User: The target is bacteriohemerythrin from Anaerolineae: MITWDDSMTTGVAEIDAQHKELIERYNAFAETLYSHTFMTLEAGELLDFLQFYAVWHFEREEECFHKYECPVAAANKEAHAEFIHKFGQFYEQWQTQGMKPELIRQTFAELGVWIANHIRKIDTELYPCYVAHSQQ

The starting nanobody, numbered sequentially, is: QVQLVEYGGGSVQAGGYLRLSCVASGSTSSIMMMGWYRQAPGKERELVASIFSLGTTIYADSVKGRFTISRDNAKNTVYLQMNSLKPEDTAVYYCAARERGLDPKDYWGQGTQVTVSS

Backbone model:
Amino acid sequence: MITWDDSMTTGVAEIDAQHKELIERYNAFAETLYSHTFMTLEAGELLDFLQFYAVWHFEREEECFHKYECPVAAANKEAHAEFIHKFGQFYEQWQTQGMKPELIRQTFAELGVWIANHIRKIDTELYPCYVAHSQQ
Amino acid sequence: QVQLVEYGGGSVQAGGYLRLSCVASGSTSSIMMMGWYRQAPGKERELVASIFSLGTTIYADSVKGRFTISRDNAKNTVYLQMNSLKPEDTAVYYCAARERGLDPKDYWGQGTQVTVSS
């Protein structure tokens, strides 16, 4: 579970709204791991949504980093590619049904830690870039 | 294996409305999402709205509150109700369908023109 707090705020309203939606969808799937419903059609749709939404969101975010000429833009794009790769590994593990429930839960939790850390450490650099760009 | 046909494009005045429909045929059982994209001249294609097989929706920020996506599973048809149209909504609108999975196959319609005059 990821709990939103002010340290995740980038200051760019569209990106903050998308981060909250991403976190909400991550938490929705995480809940299926608690309730042991993670192999249902509904749980599968949550993963499919999360994958699509994450890619779409990353593209919107990368556009902002490029537009504001942020120094961390390349690092951000590389981090996004890493997440997509790790999500793919999780998705394959989820599909095979050969993993123990505890390992599935742990592996998915690591994706959550990644999301929270990425938002706090990289995405919050967006606002300083936005301010600097708008004063040019 | 999946064919998509769009209907309902046309020209309207600003503030008007249109309803697009997209009929899917062929091997549709693996489709996880259907939706609408648009491309204005000189711009990149962008997502407008999508709907997943169990009803979850996504909307682009620029159309929230004005556009509504819905589906009729019995007819394999997805609808886009476009209200309060603006000249900025002028584009070719493409129906899209996506198979489930990590490297999903996408299917596209031919596109339908929507023109909103001021």
């Amino acid at each position: 579970m990821i709990t939103w707090d002010d340290s995740m705020t980038t200051g760019v309203a569209e990106i903050d709204a998308q981060h909250k939606e991403l976190i909400e969808r991550y938490n929705a799937f995480a809940e299926t791991l608690y309730s042991h419903t993670f192999m249902t059609l509904e749980a599968g749709e949550l993963l499919d949504f999360l994958q699509f939404y994450a890619v779409w969101h990353f593209e919107r975010e990368e556009e902002c980093f490029h537009k504001y000429e942020c120094p961390v833009a390349a690092a951000n794009k590389e981090a996004h590619a890493e997440f997509i790769h790790k999500f793919g590994q999780f998705y394959e593990q989820w599909q095979t049904q050969g993993m123990k429930p505890e390992l599935i839960r742990q592996t998915f939790a690591e994706l959550g830690v990644w999301i929270a850390n990425h938002i706090r450490k990289i995405d919050t650099e967006l606002y300083p870039c936005y301010v600097a760009h708008s004063q040019q | 294996q999946v064919q998509l046909v769009e209907y309902g494009g046309g020209s309207v005045q600003a503030g008007g409305y249109l309803r697009l429909s997209c009929v899917a045929s062929g091997s549709t059982s693996s489709i996880m999402m259907m939706g609408w994209y648009r491309q204005a001249p000189g711009k990149e294609r962008e997502l407008v709205a999508s709907i997943f097989s169990l009803g979850t929706t996504i909307y682009a920020d620029s159309v929230k509150g004005r556009f509504t996506i819905s589906r009729d599973n019995a007819k394999n048809t997805v609808y886009l109700q476009m209200n309060s149209l603006k000249p900025e909504d002028t584009a070719v609108y493409y129906c899209a369908a996506r198979e489930r999975g990590l490297d999903p196959k996408d299917y596209w319609g031919q596109g339908t023109q929507v023109t909103v005059s001021s």

Reply: All structures and binding effects here are predicted, not measured.

User: With phenylalanine in place of Leu54 and serine in place of Thr56, does the nanobody bind more tightly or loosely?

Reply: More tightly, by prediction, making this the working design. Phe54 lies against target Glu45 and Phe49, whereas leucine met Glu42 and Glu45. Ser56 still touches target Phe49 and adds a hydrogen bond to Arg25, though two bonds to Glu45 disappear. Neither mutation can be credited alone.

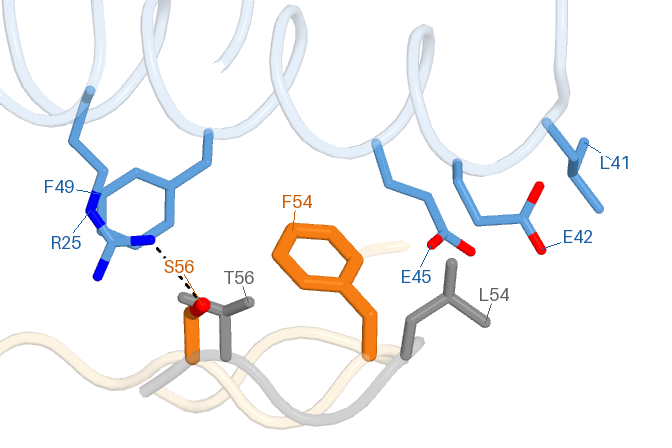
Phenylalanine and serine (orange) in place of Leu54 and Thr56 (gray), with target residues including Arg25, Glu45 and Phe49 (blue). Throughout, dashed lines are the polar contacts of just the one model drawn; some don't hold up in repeat predictions, and the text doesn't count them.

User: Do lysine in place of Phe54 and asparagine in place of Ser56 damage binding?

Reply: They do; predicted binding suffers badly. Asn56 preserves serine's contacts, but Lys54 loses target Phe49. Nonpolar packing may matter more here than a charge complementing target Glu45.

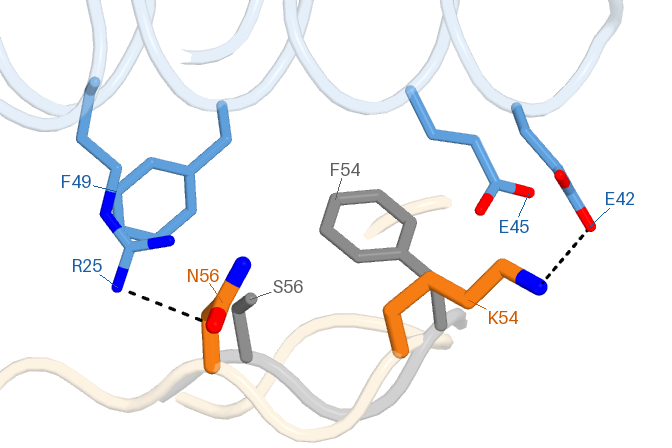
Lysine in place of Phe54 and asparagine in place of Ser56, near target Arg25, Glu45 and Phe49.

User: How does affinity change with phenylalanine in place of Tyr59 and glutamate in place of Leu102?

Reply: Predicted affinity falls. Either ring at 59 only grazes target Trp56. Glu102 gains a backbone hydrogen bond to target Gln51 but loses leucine's packing against Tyr91 and Glu92, whose negative charge may repel it.

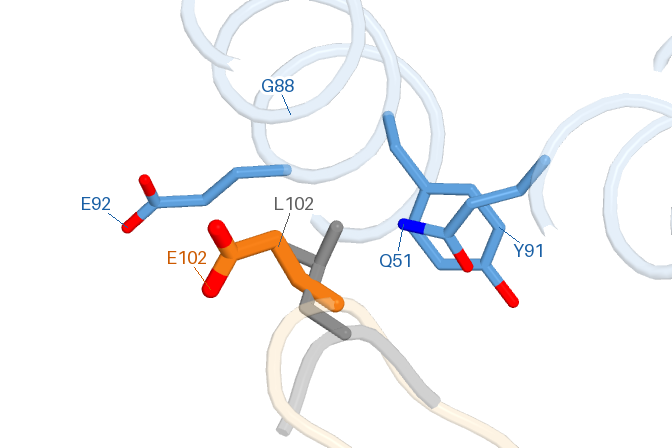
Glutamate in place of Leu102, near target Gln51, Gly88, Tyr91 and Glu92.

User: Are leucine in place of Ser53 and arginine in place of Asp103 likely to reinforce the interaction?

Reply: Yes, reinforcement is predicted, and both join the working design. Leu53 forms a backbone hydrogen bond to target Glu45, which serine hardly reached. Neither residue at 103 makes a lasting contact, although arginine may suit this acidic surface.

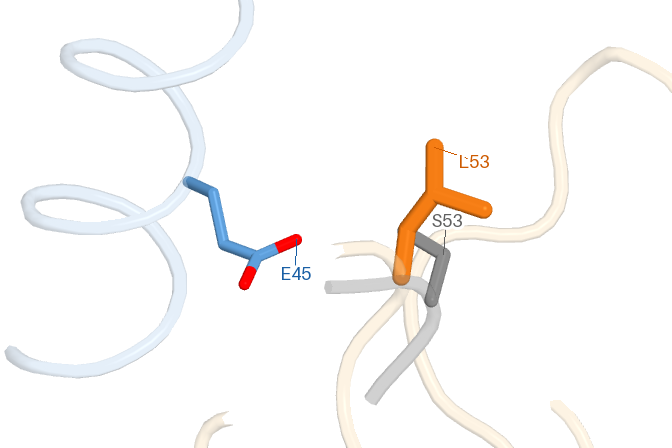
Leucine in place of Ser53, near target Glu45.

User: How does tyrosine in place of Arg98 rank against the working design?

Reply: Far below it in predicted binding. Arginine rests against target Phe52, while tyrosine finds no stable partner. Contacts with target Arg25 and Glu92 also vanish, and new ones with Glu45 and Asp48 apparently cannot compensate.

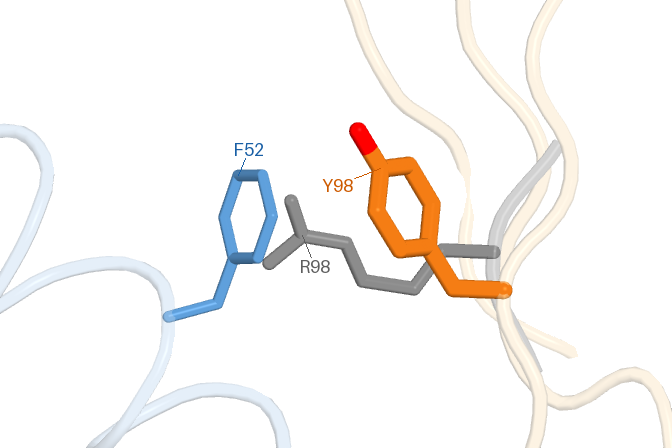
Tyrosine in place of Arg98, with target Phe52.

User: Would threonine in place of Gly101 alter binding?

Reply: Yes, it is predicted to weaken. Glycine skims the target; threonine makes no steady contact, and neighbouring Leu102 loses target Gln51 and Gly88. Glycine's flexibility may help seat this loop.

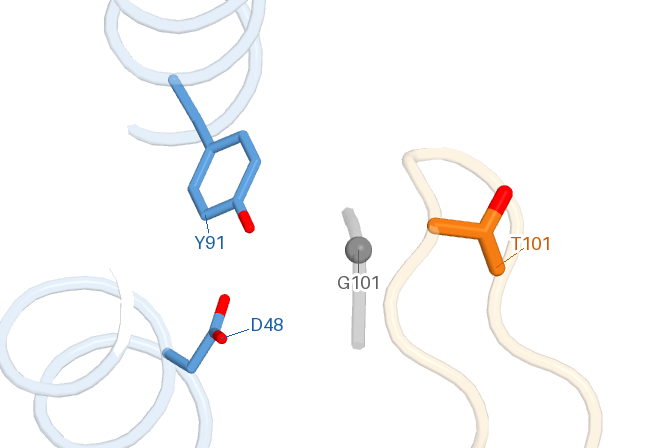
Threonine in place of Gly101, with target Asp48 and Tyr91.

User: Is binding tighter or looser with alanine in place of the binder's Phe52 and glycine in place of Ile58?

Reply: Far looser, by prediction. The original pair covers target Glu45 and an aromatic patch of Phe49, Phe52, Tyr53 and Trp56. Such small replacements probably leave it bare, but no reliable bound arrangement emerges.

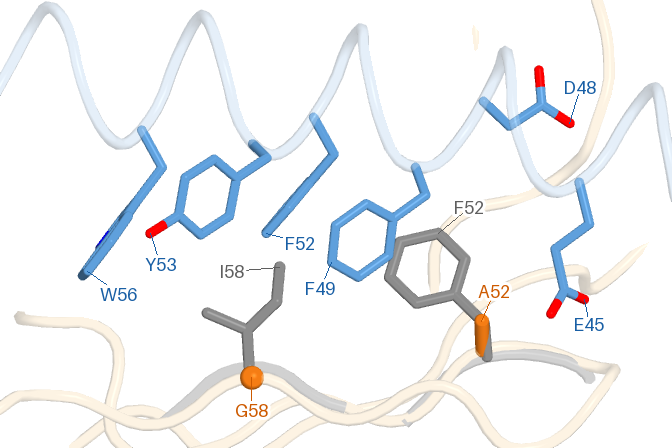
Alanine in place of Phe52 and glycine in place of Ile58, overlaid on the earlier pose beside target Phe49, Phe52, Tyr53 and Trp56.

User: Do leucine in place of the binder's Phe52 and serine in place of Gly55 harm binding?

Reply: They do, severely, in the prediction. Previously the ring met target Glu45, Phe49 and Phe52, while glycine brushed Glu45. The variant cannot be placed confidently, so contacts cannot show which mutation is responsible.

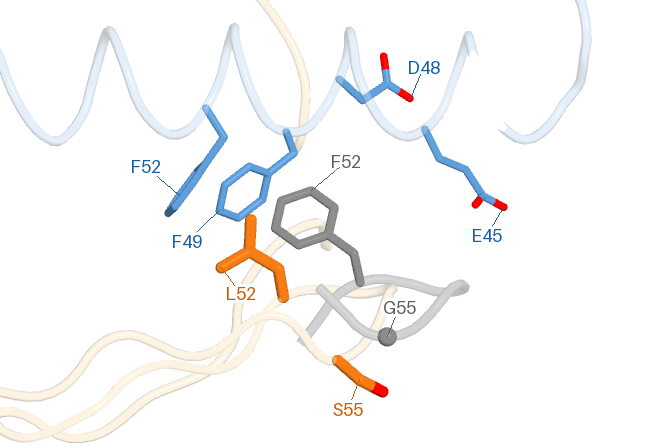
Leucine in place of Phe52 and serine in place of Gly55, with target Glu45, Phe49 and Phe52.

User: What happens to affinity with lysine in place of Phe54 and threonine in place of Gly101?

Reply: Predicted affinity drops steeply. Lys54 keeps target Glu45 but loses Leu41 and Glu42, which phenylalanine now reaches. Thr101 again lacks a partner, and binder Leu102 loses its bond to target Gln51. Both mutations probably contribute.

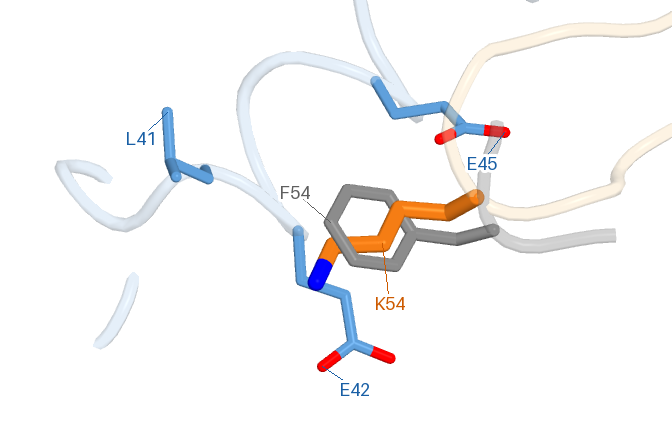
Lysine in place of Phe54, with target Leu41, Glu42 and Glu45.

User: Is methionine in place of Phe54 likely to strengthen the interaction?

Reply: No, it is predicted to stay much the same, and Phe54 remains. Methionine loses target Leu41 but retains Glu42 and Glu45, suggesting that nonpolar bulk suffices without a ring.

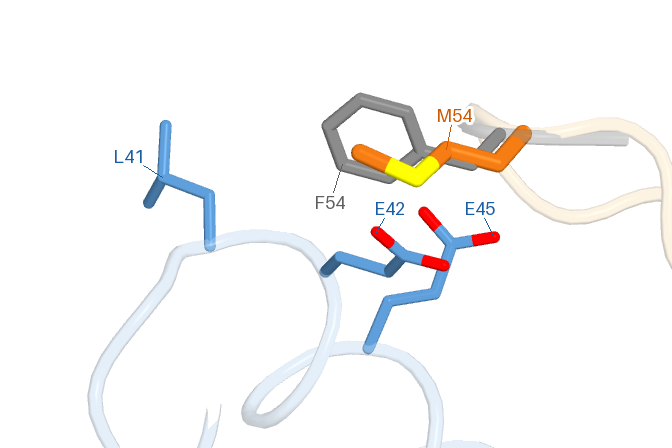
Methionine in place of Phe54, with target Leu41, Glu42 and Glu45.

User: Where does valine in place of Ile58 rank?

Reply: Above the working design in predicted binding, so it is kept. Valine touches the same four target aromatics, and binder Ser50 now meets target Phe52. The shorter branched side chain may let the surfaces settle closer.

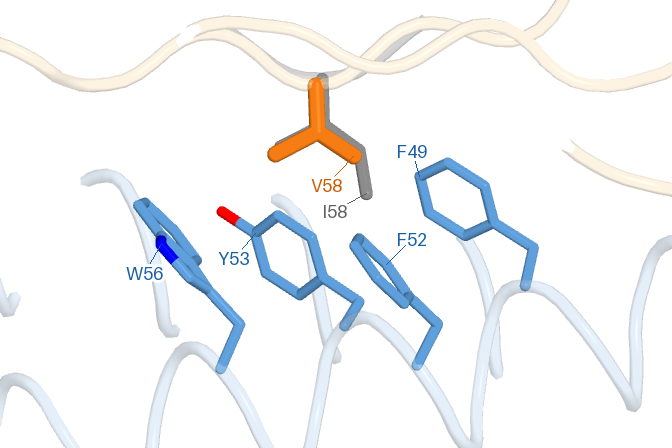
Valine in place of Ile58, near target Phe49, Phe52, Tyr53 and Trp56.

User: Would alanine in place of Met32 and arginine in place of Leu53 change binding?

Reply: Essentially no change is predicted, and neither is kept. Alanine largely gives up methionine's contact with target Glu45, while Arg53 preserves the backbone hydrogen bond to it.

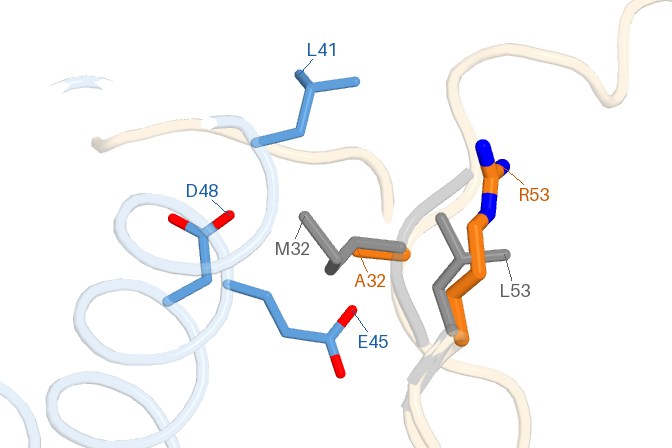
Alanine in place of Met32 and arginine in place of Leu53, with target Leu41, Glu45 and Asp48.

User: Does phenylalanine in place of Tyr59, alone, tighten or loosen binding?

Reply: Neither; predicted affinity roughly matches the working design, which keeps tyrosine. Both rings scarcely reach target Trp56. This points to Glu102 as the likely liability in round three.

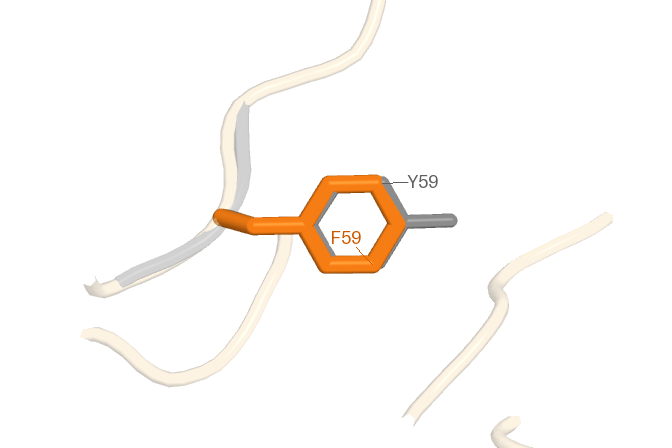
Phenylalanine in place of Tyr59, with no target residue close enough to draw.

User: Does arginine in place of Leu53, alone, damage binding?

Reply: It does; predicted binding suffers greatly. The binder adopts a different pose, with Arg53 against target Phe49 instead of bonding to Glu45. Arginine was tolerated alongside binder Ala32, perhaps because alanine left it room.

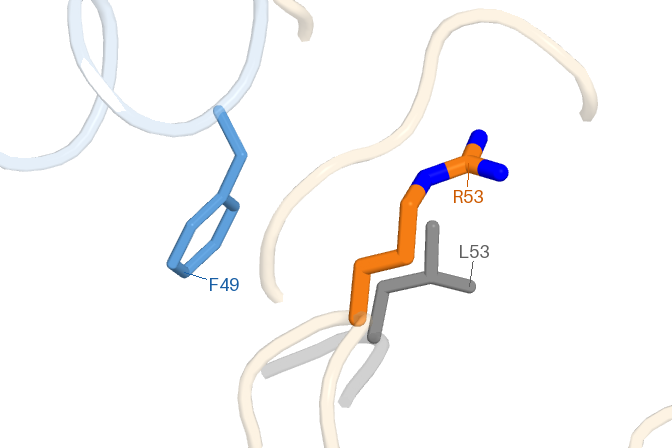
Arginine in place of Leu53 near target Phe49, with the old binder overlaid on the new pose.

User: How does affinity respond to tyrosine in place of Ser50 and valine in place of Arg100?

Reply: Predicted affinity falls sharply. Serine touched target Phe52 and arginine target Leu41, but the variant has no dependable placement. Tyrosine might crowd the interface, or valine might lack reach; this round cannot separate them.

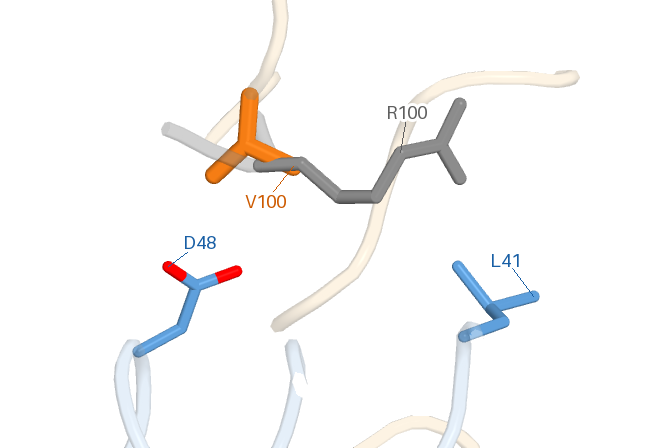
Valine in place of Arg100, overlaid on the earlier pose with target Leu41 and Asp48.

User: Which design is best overall?

Reply: The one carrying Leu53, Phe54, Ser56, Val58 and Arg103, predicted to bind far better than the start, with a confidently modelled interface: QVQLVEYGGGSVQAGGYLRLSCVASGSTSSIMMMGWYRQAPGKERELVASIFLFGSTVYADSVKGRFTISRDNAKNTVYLQMNSLKPEDTAVYYCAARERGLRPKDYWGQGTQVTVSS

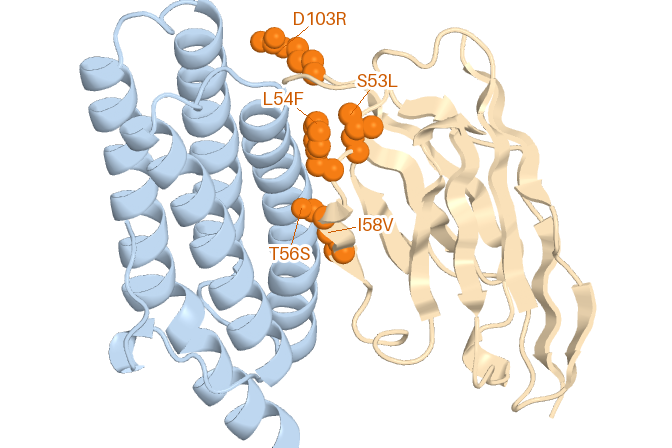
The final complex, with the target pale blue, the binder pale orange and mutated side chains as orange spheres.

User: What does this target want from a binder?

Reply: The predictions favor covering the target's Phe49, Phe52, Tyr53 and Trp56 with a mostly nonpolar binder surface: an aromatic at 52 and compact valine at 58, supported by Met33, Leu47, small Ser50 and long Arg98.

Around that core, they favor nonpolar bulk at binder position 54, backbone hydrogen bonds from 53 and 54 to target Glu45, and a small polar residue at 56 facing target Arg25. Binder Gly101 and Leu102 suit the region around target Tyr91, and Arg103 ultimately forms a salt bridge with target Glu92.

They argue against lysine at binder position 54, tyrosine at 98, threonine at 101, glutamate at 102, arginine at 53 while Met32 remains, and stripping the side chains from 52 and 58 together. Despite this site's acidity, positive charge appears to be no substitute for close packing.